The target is a DUF3562 domain-containing protein from Microbacterium.

Target sequence: MTHDNSDDGDALEQVVVRLTGRFPDLAVDTVRTTVTEVYASFADAHVRDFLPVLVENEAKKQLKSLAR

Starting nanobody, numbered sequentially along the chain: QVQLVESGGGLVQAGGSLRLSCAASGNIEDVLYMGWYRQTPGSQRELVATIIFIDDDTAGNTNYVDSVKGRFTISGDNAKNTVYLQMSSLKPEDTAVYYCNLGARLRGGRRPYDYWGQGTQVTVSS

Co-folded model of the target and the binder:
């Protein structure tokens, strides 16, 4: 879900697109839910400039488990 | 509980080199990233470098603030929960307190948190 004024929202959607391509057997909604939940898990993180990279890496690990 | 211990700071002449180390210990389940920030009096703590430990990738993913690219190198030893910052071609502008940062999930925890060291002073004389 994109935010009206947030660069995070645009970056997170790009993460969903890339991970959907990497996990073609998973539904897009499953990928999006995973990315959104991972993003929320970094709520108290101070590493904001690189948050999309962190989210992508962690979401990828979780999606690997689901694809098995 | 998590403890971060920085070392390697000190006084050095401009053009010189220093190597910072930071070892994390405690009840850690998963280390997601480590990094270095720096701060001068009256300013916000600013990112210097970060390394993200990517599953199945031995090199990791590194990022640097533009002002240190080509001069500083971050590396990590994930098996030891340790991060290093090799600083070369040091400038007076690099003078700051350098803080180690850890993004980690504790055993029994579901979400990661940021943890910080106490800081180590780096002073670069002109």
């Amino acid at each position: 879900m994109t935010h009206d004024n947030s660069d995070d929202g645009d970056a997170l959607e790009q993460v969903v697109v890339r991970l959907t391509g990497r996990f073609p057997d998973l539904a897009v909604d499953t990928v999006r839910t995973t990315v959104t939940e991972v993003y929320a898990s970094f709520a108290d993180a101070h590493v904001r400039d690189f948050l999309p990279v962190l989210v992508e890496n962690e979401a990828k690990k979780q999606l690997k488990s689901l694809a098995r | 509980q998590v403890q971060l211990v920085e070392s390697g700071g000190g006084l050095v002449q401009a053009g010189g080199s220093l190597r910072l180390s930071c070892a994390a210990s405690g009840n850690i389940e998963d280390v997601l990233y480590m990094g270095w920030y720096r701060q001068t009096p009256g300013s916000q703590r600013e990112l210097v470098a970060t390394i993200i430990f990517i599953d199945d990738d031995t090199a990791g993913n590194t990022n640097y603030v533009d002002s240190v690219k080509g001069r500083f190198t971050i590396s990590g030893d994930n098996a030891k929960n340790t991060v290093y910052l090799q600083m070369s071609s040091l400038k007076p502008e690099d003078t700051a307190v350098y803080y180690c940062n850890l993004g980690a999930r504790l055993r029994g925890g579901r979400r990661p948190y940021d943890y910080w060291g106490q800081g180590t002073q780096v002073t670069v004389s002109s």

All structures and binding effects here are computed, and none has been tested by experiment.

The first candidate edits the binder's Leu32 to Asn in CDR1 and Arg111 to Leu in CDR3, and it is predicted to be a stronger binder than the start. The starting design cannot be placed reliably on the target. Now Asn32 lies against target Phe42 and hydrogen bonds to target Glu58, while Leu111 rests on the target's helical Glu37 and Val38. Either edit could be responsible, and both pass into the current lead.

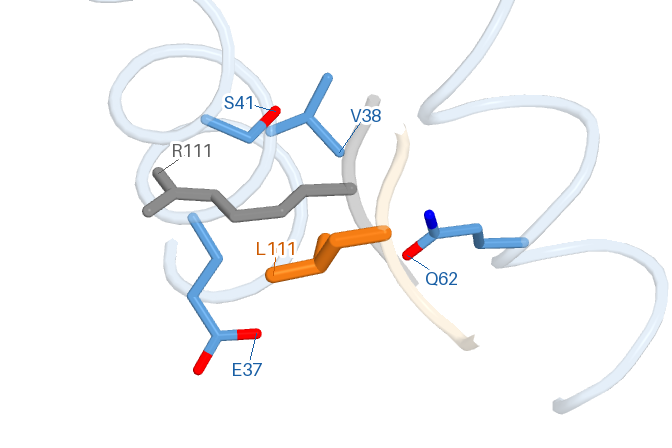
Arg111 to Leu near target Glu37 and Val38, with the old binder laid onto the new pose, the old side chain gray, the new one orange and target residues blue. Here and below, any dashes link polar atoms that lie close in one sampled model; the text follows the consensus of the predictions, so the two can differ.

It seems from the model that the Asp114 to Glu variant binds more strongly than the current lead. In CDR3, Asp114 only leans on Ala45 in a target loop. Glu114 keeps that contact and hydrogen bonds to the backbone and side chain of target His46, probably because its extra methylene gives the same charge a longer reach. The edit is kept.

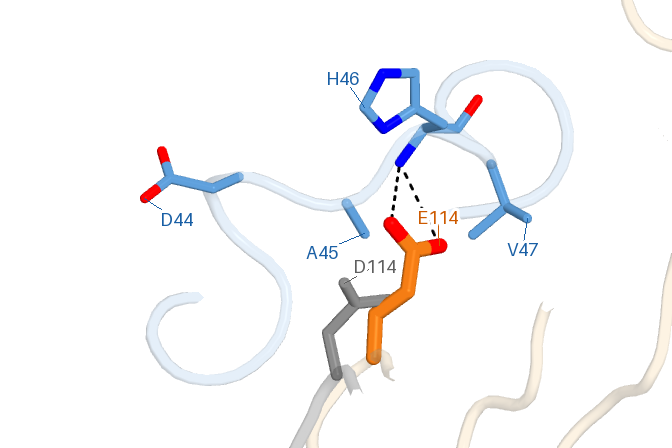
Asp114 to Glu beside target Ala45 and His46.

Carrying Pro112 to Tyr, the binder is expected to attach far less firmly. This CDR3 proline sits against target Phe42 and Glu58, and its backbone hydrogen bonds to target Ser41. With tyrosine, no convincing complex forms, perhaps because a large aromatic side chain cannot replace a compact ring that also restrains the loop. Proline stays.

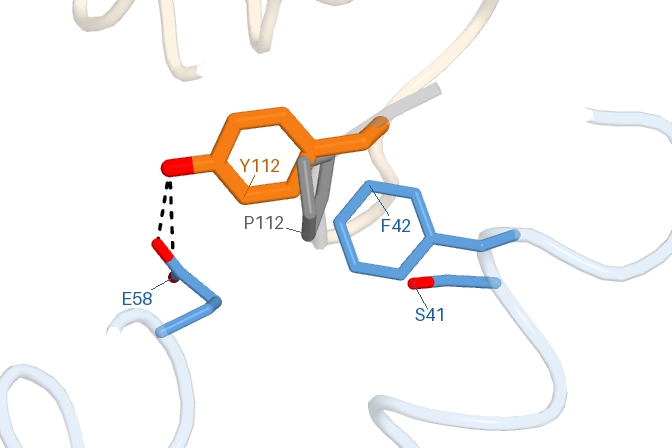
Pro112 to Tyr among target Ser41, Phe42 and Glu58.

As a variant of the current lead, Tyr33 to Asn with Phe53 to Thr is a weaker predicted binder. Tyr33 in CDR1 covers the target's hydrophobic Phe42, Val47 and Leu54, of which asparagine reaches only Leu54. In CDR2, the backbone hydrogen bond from position 53 to target Asn57 disappears, and threonine just grazes target Lys61. New contacts elsewhere, including salt bridges to target Lys64, apparently do not compensate, and both edits are dropped.

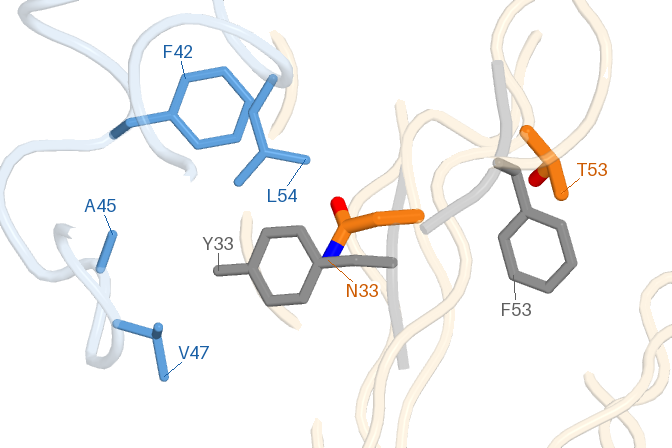
Tyr33 to Asn and Phe53 to Thr, with target Phe42, Val47 and Leu54.

The variant with Val31 to Ile and Ile54 to Asn seems, by prediction, to bind about as strongly as the current lead. Val31 in CDR1 has no lasting contact, and isoleucine only brushes target Lys61. In CDR2, Asn54 keeps isoleucine's contact with target Asn57 but loses target Val53. The binder's Asp55 trades its bonds to target Asn57 and Lys60 for contact with target Lys61. Neither edit is adopted from this candidate.

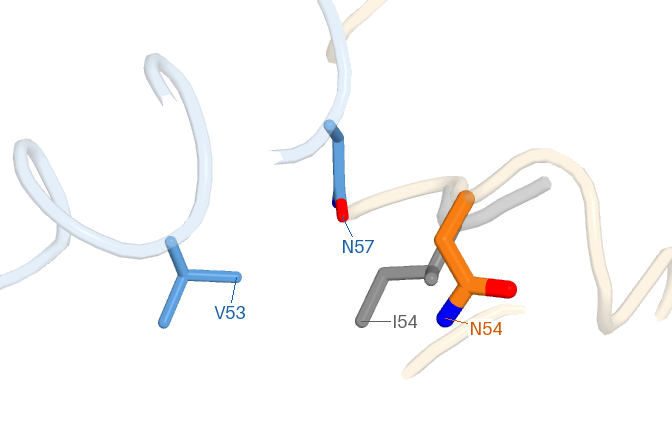
Ile54 to Asn beside target Val53 and Asn57.

Carrying Tyr33 to Trp and Ile54 to Ala, the binder is predicted to attach less firmly. Tryptophan covers the same hydrophobic residues as tyrosine, while alanine leaves target Val53 and hardly reaches target Asn57. The binder also loses backbone hydrogen bonds to that asparagine, and its Asn32 comes away from target Phe42. The bigger ring, the smaller CDR2 side chain or both may unsettle their neighbors, and the current lead stands.

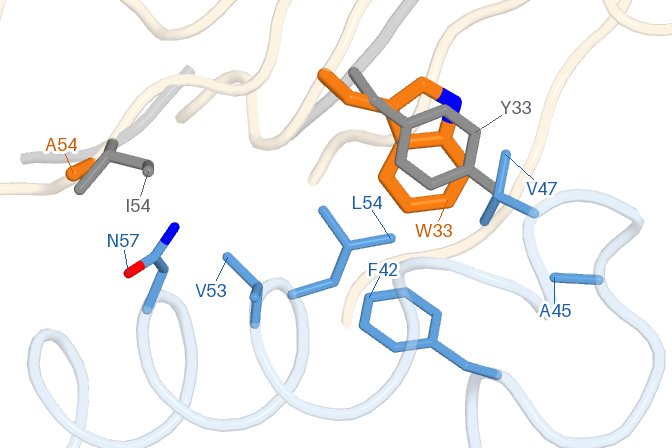
Tyr33 to Trp and Ile54 to Ala, with target Phe42, Val47, Val53, Leu54 and Asn57.

A candidate combining Ile54 to Asn with Asp57 to Gly, both in CDR2, is a stronger binder in the model. Asn54 gives up isoleucine's packing and only skims target Asn57 and Lys61, while binder position 57 has no stable contact before or after. The gains lie elsewhere: framework Asn61 meets target Phe50, framework Asn63 hydrogen bonds to target Asp49, and CDR3 Arg105 settles against target Glu58, although some contacts with target Ser41 and Asn57 go. Glycine's flexibility may let the binder reseat, but that edit is not tested alone. Both edits join the current lead.

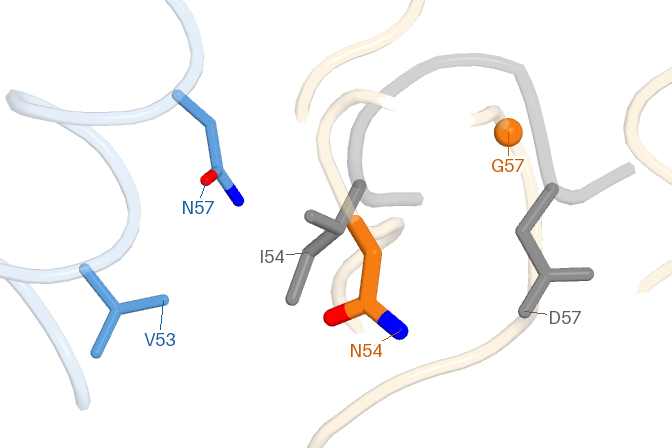
Ile54 to Asn and Asp57 to Gly, with target Val53 and Asn57.

It seems from the prediction that the variant with Ile52 to Tyr and Glu114 to Arg binds far less strongly. Ile52 in CDR2 lies against target Phe50 and Leu54, and Glu114 holds target His46, but the variant has no dependable placement. Crowding at position 52 and charge reversal at 114 are both plausible causes, and both edits are discarded.

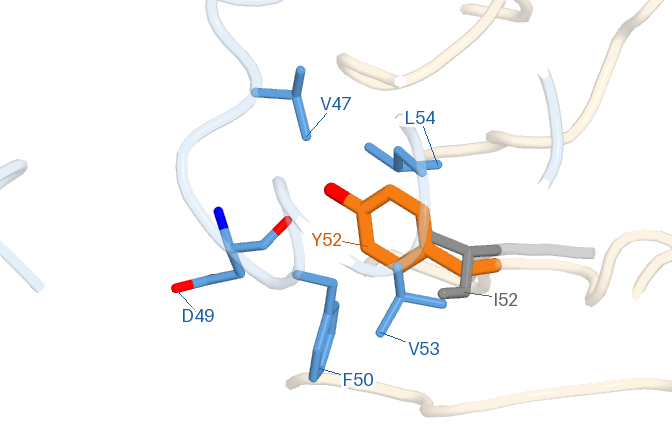
Ile52 to Tyr, laid onto the earlier design's pose near target Phe50 and Leu54.

With Asp55 to His, the binder is expected to attach much less firmly. This CDR2 aspartate forms a salt bridge with target Lys60. Histidine touches target Asn57, Lys60 and Lys61 but offers the lysines no negative charge, which probably matters. The recently gained contacts of binder Asn61, Asn63 and Arg105 also vanish. Aspartate stays.

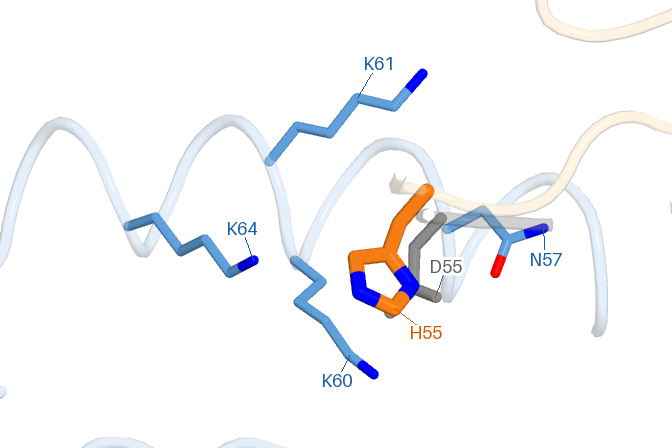
Asp55 to His among target Asn57, Lys60, Lys61 and Lys64.

As a variant of the current lead, Arg105 to Lys is computed to be a weaker binder. Both side chains form a salt bridge with target Glu58, but only arginine also packs against it. Charge alone therefore seems insufficient, and the broad, flat guanidinium group may supply the better fit. Arginine is retained.

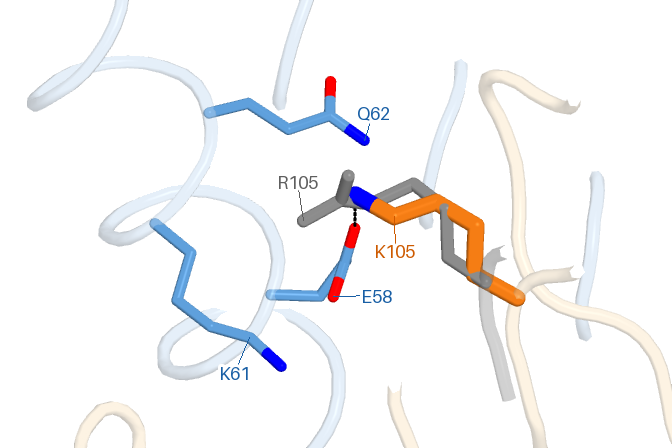
Arg105 to Lys near target Glu58, Lys61 and Gln62.

The modeled Asp30 to Ser variant appears to bind more strongly than the current lead. Asp30 in CDR1 makes a salt bridge with target Lys61 but sits close to the like charge of target Glu58. Neutral serine hydrogen bonds to both, presumably relieving the repulsion, and binder Asp55 gains a salt bridge to target Lys64. A salt bridge can be worth surrendering when its charge conflicts with a neighbor. Serine is carried forward.

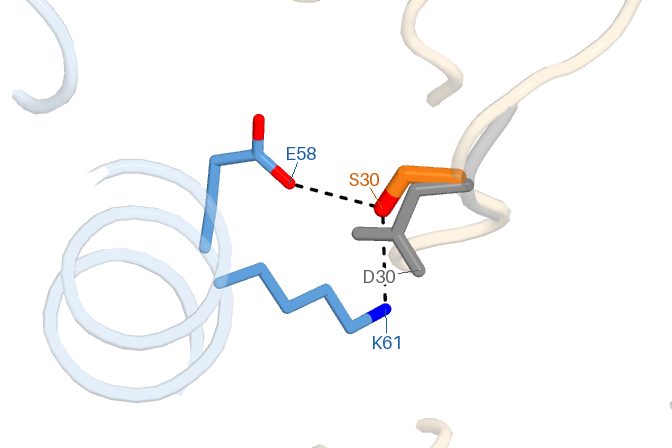
Asp30 to Ser beside target Glu58 and Lys61.

Carrying Val31 to Glu, the binder is predicted to attach far less firmly. Valine only grazes target Lys61, yet glutamate leaves the complex without a credible arrangement. One possible reason is that it returns negative charge to the neighborhood of target Glu58. The edit is dropped.

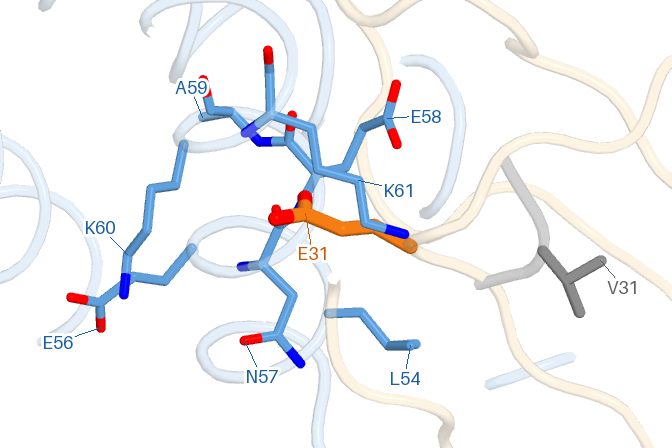
Val31 to Glu, laid onto the earlier design's pose near target Asn57, Glu58 and Lys61.

The Tyr113 to Ser candidate is predicted to be about as effective a binder as the current lead. Neither side chain at this CDR3 position engages the target steadily, which may explain the tolerance, though binder Pro112 loses touch with target Ser41. Tyrosine remains.

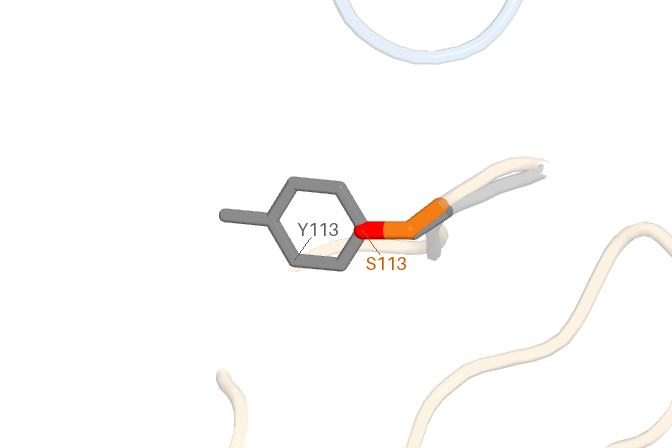
Tyr113 to Ser, with no target residue close enough to draw.

It seems that Val31 to Ile, modeled on its own, binds about as strongly as the current lead. Both residues make only glancing contact with target Lys61, so the added carbon apparently has little to do. Binder Asn63 gains packing against target Asp49 without evident benefit, and valine stays.

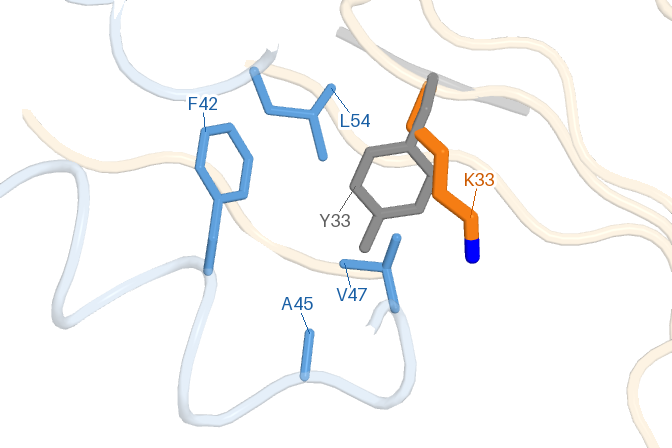
Tyr33 to Lys, laid onto the earlier design's pose near target Phe42, Val47 and Leu54.

Between the Tyr113 and Val31 candidates just described comes one carrying Tyr33 to Lys and Arg105 to Tyr, which is expected to attach far less firmly than the same current lead. No reliable complex emerges. Lysine brings charge to the position that covers target Phe42, Val47 and Leu54, while tyrosine cannot replace arginine's salt bridge with target Glu58. Either could explain the loss, and neither is kept. These changes in chemical class contrast with the conservative Val31 to Ile.

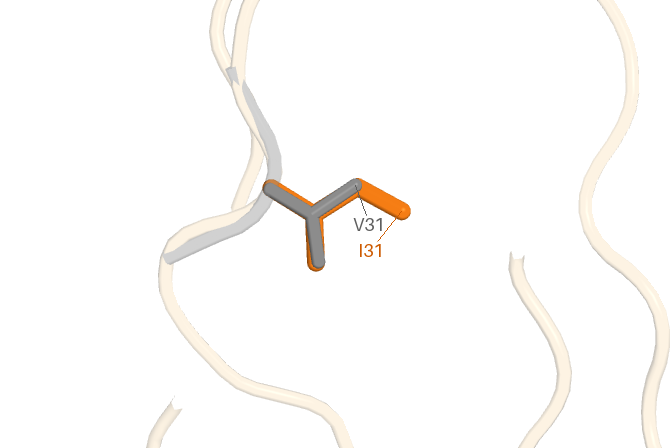
Val31 to Ile, with no target residue near enough to show.

As a variant of the current lead, Glu29 to Leu with Gly109 to Ser is a weaker predicted binder. Neither position, in CDR1 and CDR3 respectively, holds the target before or after. Binder Ser30 exchanges its hydrogen bond to target Lys61 for simple packing, and binder Leu111 picks up target Ser41, so the effect looks indirect. Both edits are set aside.

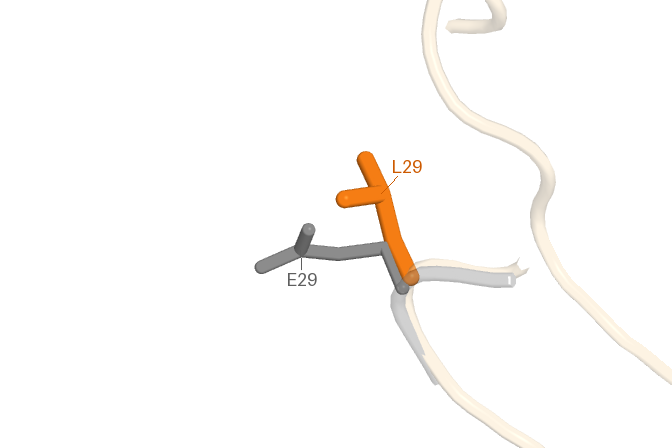
Glu29 to Leu, with no target residue within drawing range.

The Glu29 to Leu variant alone also seems, in the model, to bind less strongly, so this edit suffices for a loss. Again position 29 makes no steady contact, and again binder Ser30 loses its hydrogen bond to target Lys61. Glutamate may help position CDR1, though the contacts do not show how. It stays in the current lead.

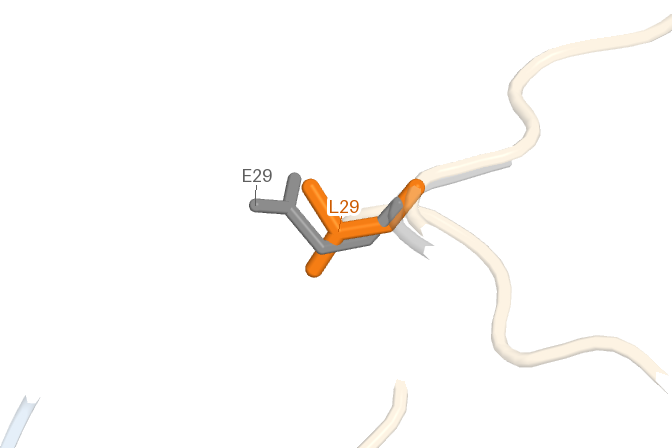
Glu29 to Leu as a single edit, with no target residue close enough to draw.

Carrying Ile52 to Leu and Pro112 to Ile, the binder is predicted to attach much less firmly. Each new residue keeps its predecessor's partners, but binder Leu111 leaves target Glu37 and Val38, and binder Asn63 loses its hydrogen bond to target Asp49. Altered branching or the loss of proline's restraint may displace these other residues. Neither edit is adopted.

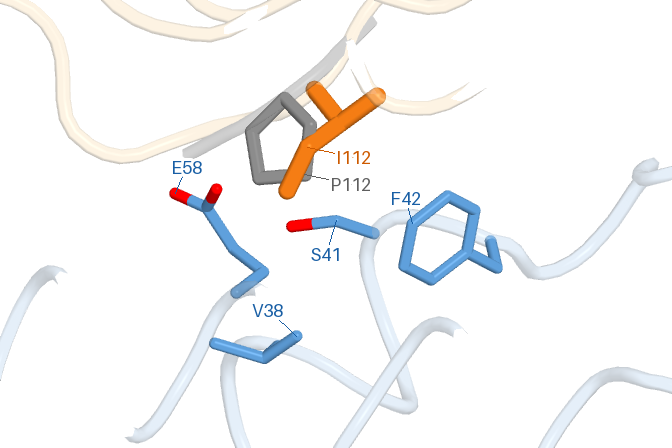
Pro112 to Ile among target Val38, Ser41, Phe42 and Glu58.

The best design overall carries Asp30 to Ser, Leu32 to Asn, Ile54 to Asn, Asp57 to Gly, Arg111 to Leu and Asp114 to Glu. It is predicted to bind far better than the start, with moderate confidence in its modeled interface.

Final sequence: QVQLVESGGGLVQAGGSLRLSCAASGNIESVNYMGWYRQTPGSQRELVATIIFNDDGTAGNTNYVDSVKGRFTISGDNAKNTVYLQMSSLKPEDTAVYYCNLGARLRGGRLPYEYWGQGTQVTVSS

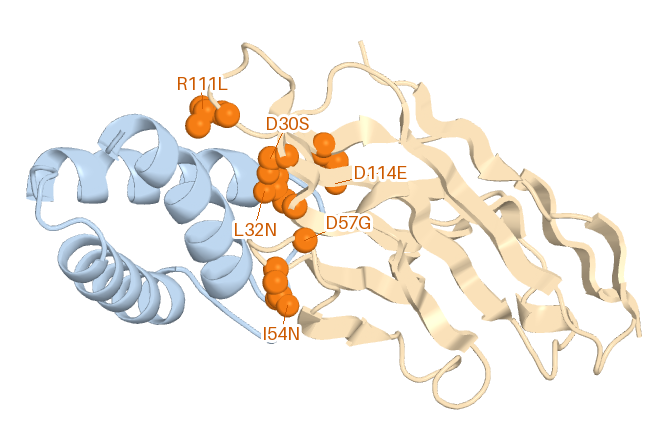
The whole final complex, with the target pale blue, the binder pale orange and side chains that differ from the start as orange spheres.

The predictions favor a binder that covers the target's Phe42, Val47, Phe50 and Leu54 with well-fitted side chains: tyrosine at 33, isoleucine at 52 and proline at 112, with leucine at 111 against target Glu37 and Val38. Around this patch they favor matched polar groups. Target Glu58 takes the binder's neutral Ser30 and Asn32 and its positive Arg105, target Lys60 and Lys64 take the negative Asp55, and target His46 takes the longer acid Glu114. Framework Asn61 and Asn63 meet the target loop at Asp49 and Phe50, contacts that arrive with the CDR2 pair Asn54 and Gly57.

The predictions disfavor acids at binder positions 30 and 31, histidine at 55, lysine at 105, tyrosine at 112 and leucine at 29. Every replacement of binder Tyr33 or Ile52 also fares worse, though always alongside another edit. Serine at 113 and isoleucine at 31 are tolerated but bring no predicted gain.